Interviewer: The starting design is an antibody Fv against the energy transducer TonB from Sphingobacterium.

The target: MNEVFPEPPYGTNGFKNWVVKNYKIPMEARKAKVNGKLIITFTVGADGKLSNFQIAKDIGYQTGETLISLVRKSSPWKPGYQNGSAVKCGYTFPLSFSNGEIKLDNDTKRQR

The starting design: VH: QITLKESGPTLVKPTQTLTLTCTVSGFSLTRVDVHWIRQPPGKALEWLGVIKKNGETDYNAAFMSRLTITKDNSKNQVVLTMNNMDPVDTATYYCARLLLLTTYLAYWGQGTLVTVSS VL: DIQMTQSPSSLSASVGDRVTITCKASQDIEVLLAWYQQKPGKAPKLLIYDVTIRATGVPDRFSGSGYGTDFTFTISSLQPEDIATYFCQQKADDPYTFGQGTKLEIK

In silico complex, binder last:
Amino acid sequence: MNEVFPEPPYGTNGFKNWVVKNYKIPMEARKAKVNGKLIITFTVGADGKLSNFQIAKDIGYQTGETLISLVRKSSPWKPGYQNGSAVKCGYTFPLSFSNGEIKLDNDTKRQR
Amino acid sequence: QITLKESGPTLVKPTQTLTLTCTVSGFSLTRVDVHWIRQPPGKALEWLGVIKKNGETDYNAAFMSRLTITKDNSKNQVVLTMNNMDPVDTATYYCARLLLLTTYLAYWGQGTLVTVSS
Amino acid sequence: DIQMTQSPSSLSASVGDRVTITCKASQDIEVLLAWYQQKPGKAPKLLIYDVTIRATGVPDRFSGSGYGTDFTFTISSLQPEDIATYFCQQKADDPYTFGQGTKLEIK
Repeated sequence: MNEVFPEPPYGTNGFKNWVVKNYKIPMEARKAKVNGKLIITFTVGADGKLSNFQIAKDIGYQTGETLISLVRKSSPWKPGYQNGSAVKCGYTFPLSFSNGEIKLDNDTKRQR
Repeated sequence: QITLKESGPTLVKPTQTLTLTCTVSGFSLTRVDVHWIRQPPGKALEWLGVIKKNGETDYNAAFMSRLTITKDNSKNQVVLTMNNMDPVDTATYYCARLLLLTTYLAYWGQGTLVTVSS
Repeated sequence: DIQMTQSPSSLSASVGDRVTITCKASQDIEVLLAWYQQKPGKAPKLLIYDVTIRATGVPDRFSGSGYGTDFTFTISSLQPEDIATYFCQQKADDPYTFGQGTKLEIK
């Protein structure tokens, strides 16, 4: 009750599905059949606006930049709360690629 | 407003059992896990274990044979018990909890130095 | 257990200097790494989590980077109040493990 995690439009699962549905894989990434995990981080402000995007793990071919551009369009989010006050906080979002195609990643070990 | 505070003896003789109490405020032990971590002088922090909101425990294998963590939710207390203390167990002992927004340990008690010597 | 090895173990620098500390994990931890500051007689303070994200109230001069097994923590312009020991911590696998620390001093 003291802390509430920030939440994207349509909830966490809806956001993941929205990214998978709307992410346009760059052509060069598809042609190269890229594999690996793309990881971006960003800040959800107390006003719900997204900022401070960084590519923590890049797999090249402008895949990270494309993901950042898409995630910006989901702004605003519901902010995080601590003791009843809206606070800014960071968010880490992974997107997995296999043979140039994206897969939704539900690996809970990352949250341990 | 969230606080944790360790209390207990500061001097323990070898072979004795250490009992430390972590008193918490600003949150409920039924909703948040509490961890114990120690730091030998000049050395790395060592994670000892956790008591979960549901009362289940998970211990670092290196200590599990002599470590017990319990809690009393109504008293806001978490208790560390470590048997058969040795001078190498001299350390500052901390209780801590996650900041749920980050999922990393961010709320720490001030720590209590426990010296194990004759 | 995942072993975290920091370098250097101690470091002396002047105010205004750029300071860099590294941390190596014995196996892939992806981005599940934090950096802590610990001043003498005090508990650790979380500075950076998930490699790159500054905790609330942490100044811009603190930053982190890395992925997998190799991680870097940077203070872009050292300030007198930054005298402390700095630790990395992984949470990719049980038990949580910490680097041995880097003691930072002002010369």

How does the antibody sit?

Designer: Every structure and every change in binding here comes from computation, not measurement. Numbering runs sequentially along each chain. Heavy-chain CDR-H3 meets the target's N-terminal loop, where heavy-chain R97 forms a salt bridge with target E3. Light-chain CDR-L2 lies against the target strands carrying T41, G90 and T92. Light-chain E30 pairs with target K37 and R110, and light-chain D94 with target R112.

Interviewer: What does heavy-chain T103→D do in CDR-H3?

Designer: It is predicted to be helpful. The threonine grazes target Q111, while the aspartate grazes target R110, and light-chain I53 gains packing against target Y91. A negative charge plausibly suits the target's basic tail, although the direct contact is light. This candidate becomes the reference, the design that mutations are built on and compared with.

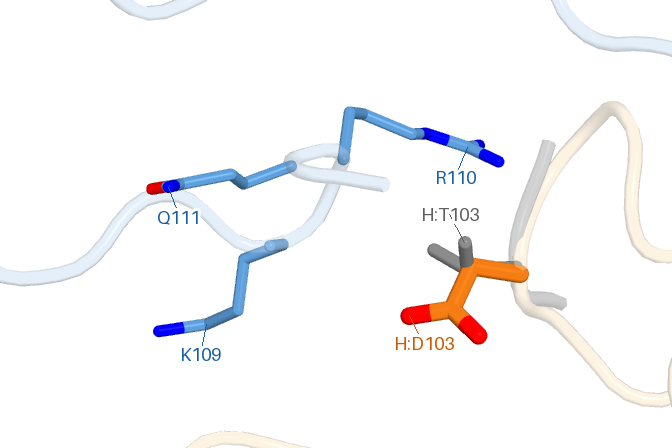
Heavy-chain T103→D, with the old side chain gray, the new one orange, and target K109, R110 and Q111 blue. Here and below, any dashes link polar atoms that lie close in one sampled model; only those that persist from model to model count as bonds in the text.

Interviewer: And heavy-chain L99→E, in the same loop?

Designer: That is predicted to be neutral, so the reference stays. Leucine rests against target E3, whereas glutamate only brushes target E3 and Q82. That packing apparently contributes little.

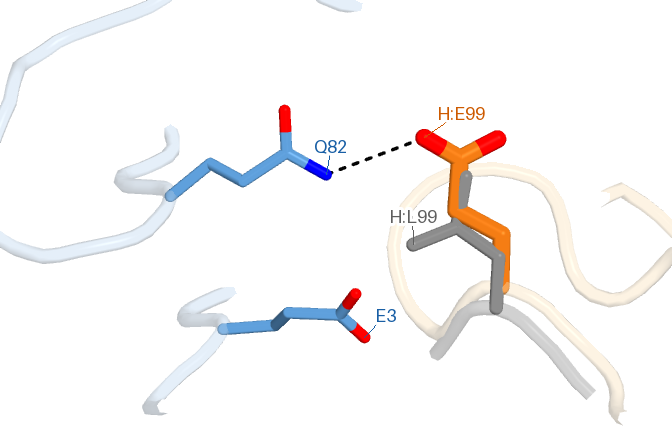
Heavy-chain L99→E beside target E3 and Q82.

Interviewer: What about light-chain T52→R, in CDR-L2?

Designer: The calculation favors it, and it is carried forward. Threonine's hydrogen bond to target T41 gives way to packing against target T41 and A56, so the longer side chain may cover these strands better. Meanwhile, heavy-chain L101 shifts from target F5 to G80, and light-chain I53 leaves target Y91.

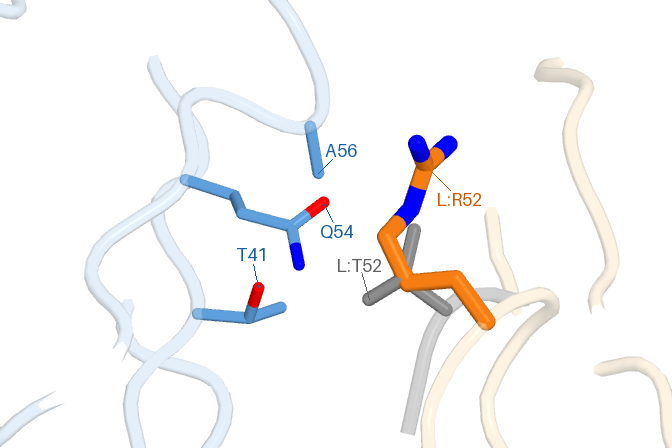
Light-chain T52→R with target T41, Q54 and A56.

Interviewer: How does heavy-chain L98→E fare in CDR-H3?

Designer: This candidate is expected to be a weaker binder and is set aside. Neither residue makes lasting contact with the target. Heavy-chain L101 loses its packing against target G80 and Q82, though heavy-chain D58 and light-chain Y96 gain polar contacts with target R112. The leucine may support the loop's shape.

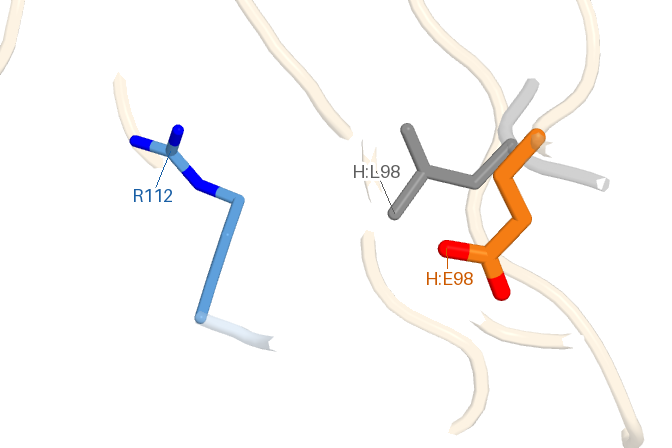
Heavy-chain L98→E, shown with target R112.

Interviewer: What happens with light-chain A92→S, in CDR-L3?

Designer: It is predicted to be harmless, with no gain, so alanine stays. Alanine has no stable target contact, and serine just skims target K109. Heavy-chain L99 gains packing against target E3 while heavy-chain Y107 loses its hydrogen bond to target Q82, perhaps an even trade.

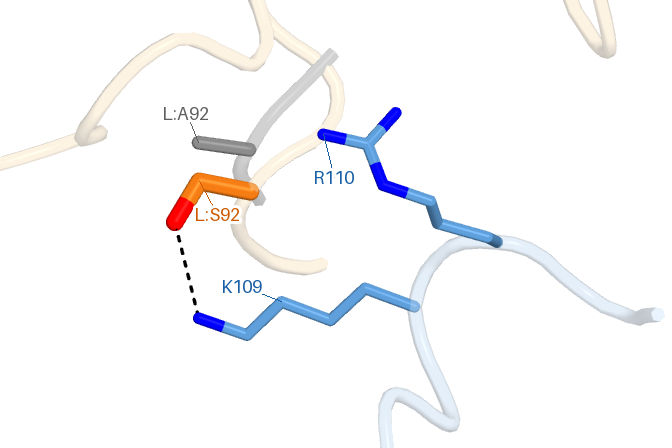
Light-chain A92→S with target K109 and R110.

Interviewer: And heavy-chain R97→S, at the base of CDR-H3?

Designer: That mutation is predicted to be harmful and is dropped. Arginine's salt bridge with target E3 disappears, and the short, neutral serine offers no replacement. Heavy-chain L99, L101 and Y107 pick up contacts with that glutamate, seemingly without compensating.

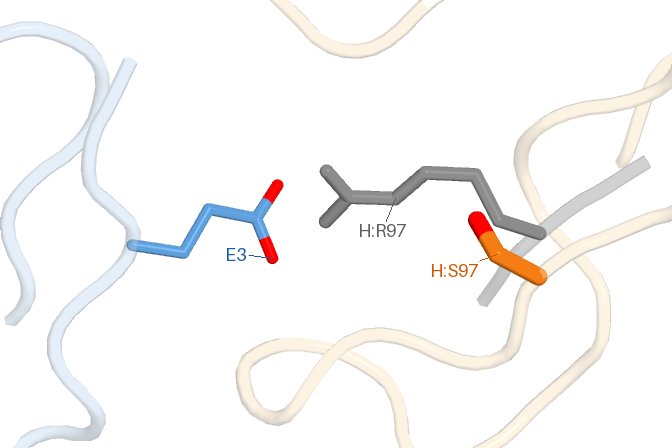
Heavy-chain R97→S with target E3.

Interviewer: What comes of light-chain K91→D, in CDR-L3?

Designer: It is strongly disfavored by the calculation, so lysine stays. Lysine only brushes target R110 in the reference, yet with aspartate the antibody cannot be placed reliably. The contacts don't explain so large an effect, but adding acid near the basic tail is evidently no general recipe.

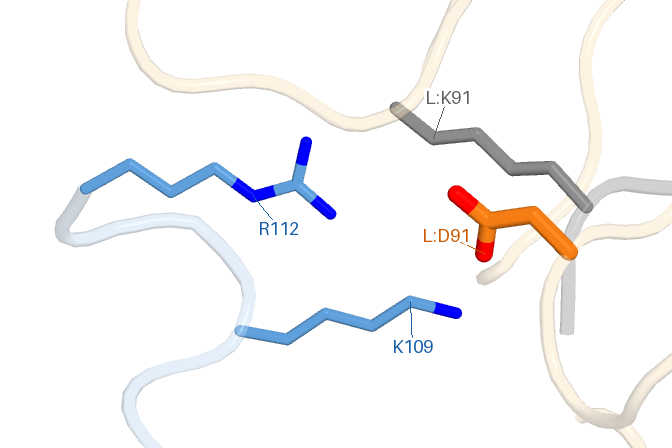
Light-chain K91→D with target K109 and R112.

Interviewer: And light-chain P95→Y, further along that loop?

Designer: It is predicted to be highly deleterious and is left out. Proline has no consistent contact with the target, and the tyrosine candidate yields no trustworthy binding arrangement. Proline restricts the backbone, so it may hold CDR-L3 in shape.

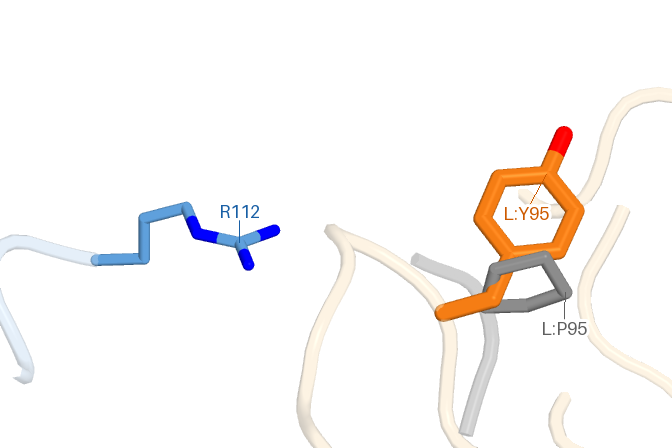
Light-chain P95→Y, shown with target R112.

Interviewer: What about light-chain Y49→H, in the framework?

Designer: This is expected to be a much weaker binder, so tyrosine remains. Tyrosine hydrogen-bonds to the backbone of target G90, while histidine, probably too short to reach, has no steady contact. Heavy-chain L101 also slips from target G80 and Q82 to F5.

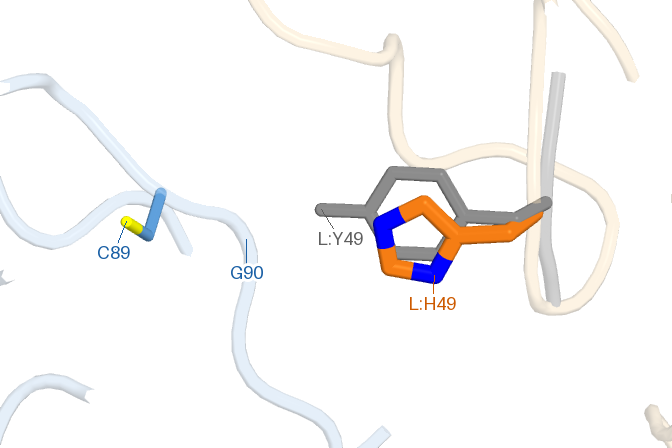
Light-chain Y49→H with target C89 and G90.

Interviewer: Back in CDR-H3, how does heavy-chain L98→W do?

Designer: It is predicted to be very harmful and is discarded. Tryptophan, like leucine, has no lasting hold on the target. Heavy-chain L101 trades target G80 and Q82 for F5, and light-chain V31 loses target I39. Both a charged and a bulkier replacement disturb heavy-chain L101, suggesting that the leucine helps position it.

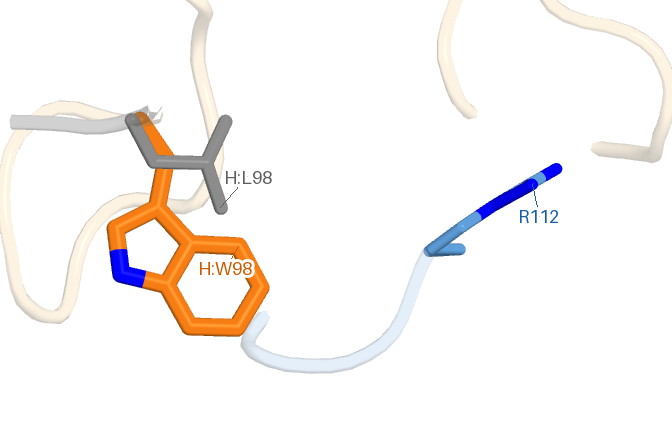
Heavy-chain L98→W, shown with target R112.

Interviewer: And heavy-chain R97→T?

Designer: The calculation strongly disfavors it, and arginine stays. As with serine, the salt bridge to target E3 is lost despite new contacts there from heavy-chain L99 and L101. Both candidates point to the charge pair mattering, though the contacts leave unclear why threonine fares worse.

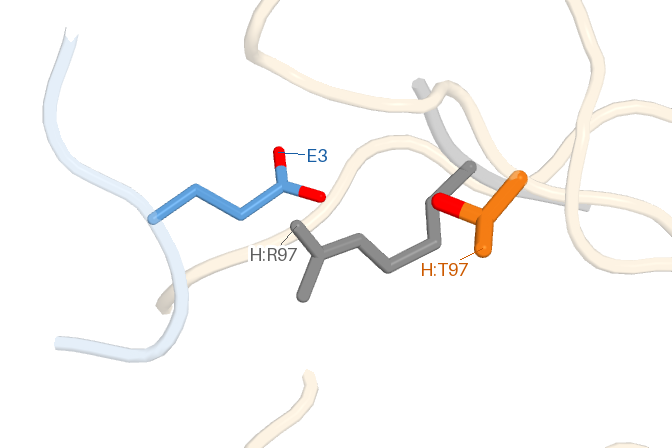
Heavy-chain R97→T with target E3.

Interviewer: What does light-chain E30→W do in CDR-L1?

Designer: It is predicted to be severely deleterious, so the reference stands. Glutamate forms a salt bridge with target K37, and with tryptophan no dependable pose emerges. Lost charge or added bulk could be responsible.

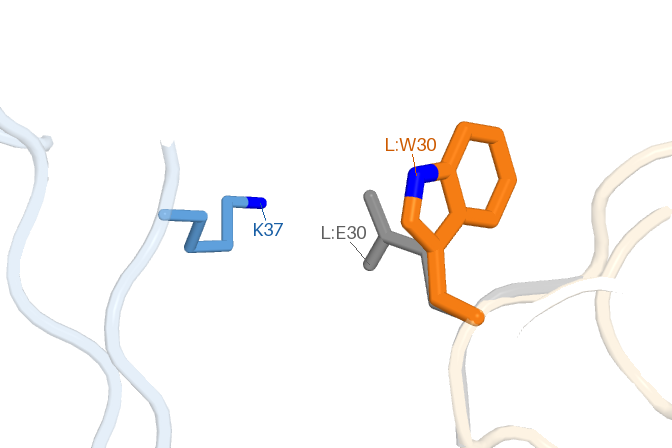
Light-chain E30→W, laid onto the reference's pose, with target K37.

Interviewer: How about light-chain R52→W, in CDR-L2?

Designer: That candidate is expected to be a far weaker binder, and arginine is kept. Both side chains lie against target T41 and A56, so the local contacts don't account for it. Among other shifts, heavy-chain L101 loses target Q82 and light-chain V31 loses target I39. A rigid ring may fit less well here than a flexible, polar chain.

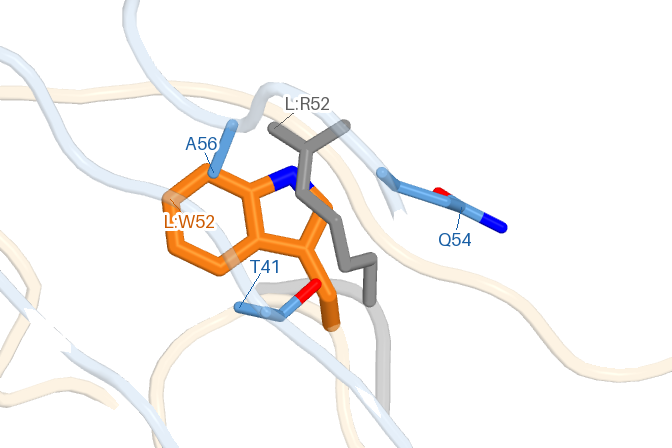
Light-chain R52→W with target T41, Q54 and A56.

Interviewer: And next door, light-chain I53→F?

Designer: It is predicted to be highly beneficial and joins the reference. Phenylalanine keeps isoleucine's packing against target T41 and G90 and also reaches target F42. Light-chain R52 gains a hydrogen bond to the backbone of target T41, while heavy-chain L101 exchanges target Q82 for C89. The flat ring probably fills the surface across the strands more completely.

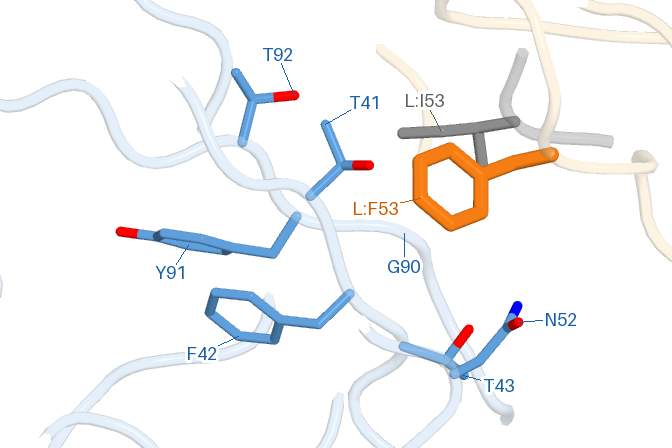
Light-chain I53→F with target residues including T41, F42 and G90.

Interviewer: What about light-chain D50→Q, in the same loop?

Designer: It is favored by the calculation, making this candidate the reference. Aspartate scarcely reaches target T92. Glutamine hydrogen-bonds to it and to the backbone of target Q111, and rests against target R112. Light-chain L32 and K91 also close in on that arginine. A longer, uncharged side chain seems to suit this meeting of strand and tail.

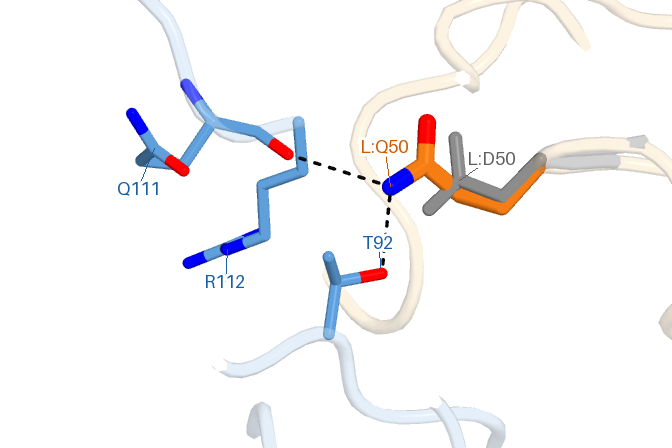
Light-chain D50→Q with target T92, Q111 and R112.

Interviewer: And light-chain Q50→L?

Designer: It is predicted to be neutral, so glutamine stays. Leucine gives up the hydrogen bonds and packs against target Y91 and T92, while heavy-chain Y104 and light-chain K91 gain contacts with target R112. Glutamine's advantage over aspartate may therefore come from shedding the charge or making fuller contact, more than from particular hydrogen bonds.

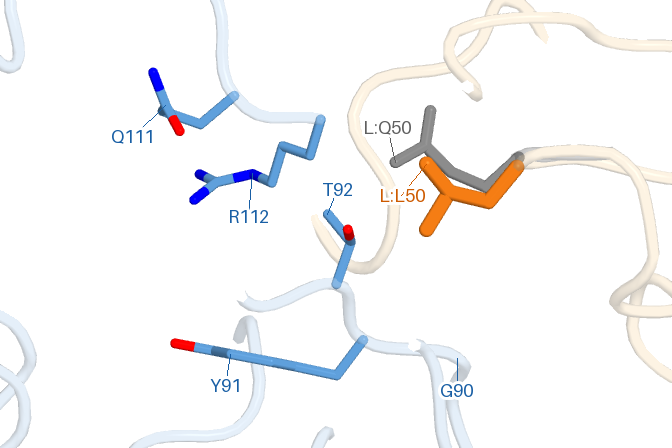
Light-chain Q50→L with target G90, Y91, T92, Q111 and R112.

Interviewer: Which design comes out best overall?

Designer: The one carrying heavy-chain T103→D with light-chain D50→Q, T52→R and I53→F. It is expected to be a much stronger binder than the start, and its interface is modelled with confidence. Heavy-chain D103 now forms a salt bridge with target R112, and light-chain R52 hydrogen-bonds to target T41, N52 and Q54.

Its sequence: VH: QITLKESGPTLVKPTQTLTLTCTVSGFSLTRVDVHWIRQPPGKALEWLGVIKKNGETDYNAAFMSRLTITKDNSKNQVVLTMNNMDPVDTATYYCARLLLLTDYLAYWGQGTLVTVSS VL: DIQMTQSPSSLSASVGDRVTITCKASQDIEVLLAWYQQKPGKAPKLLIYQVRFRATGVPDRFSGSGYGTDFTFTISSLQPEDIATYFCQQKADDPYTFGQGTKLEIK

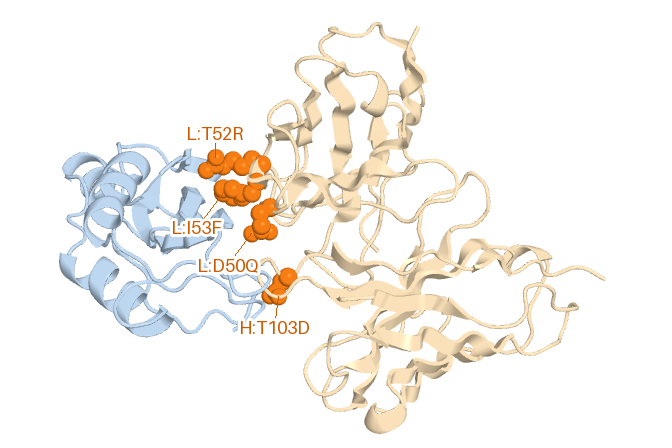
The whole final complex, with the target pale blue, the binder pale orange, and side chains that differ from the start as orange spheres.

Interviewer: So what does this target want from a binder?

Designer: The predictions favor close coverage of its strands by the light chain: tyrosine at 49 to reach the backbone of target G90, uncharged glutamine or leucine at 50, arginine at 52, and especially phenylalanine at 53. Around that patch they favor complementary charges, with heavy-chain R97 facing target E3, light-chain E30 facing target K37, and heavy-chain D103 by the basic tail. Heavy-chain 99 and light-chain 92 appear to allow some variation.

They disfavor small neutral residues at heavy-chain 97, histidine at light-chain 49, and tryptophan at light-chain 30 or 52. They also favor keeping heavy-chain L98 and light-chain K91 and P95, since a residue with little direct contact can still be costly to replace.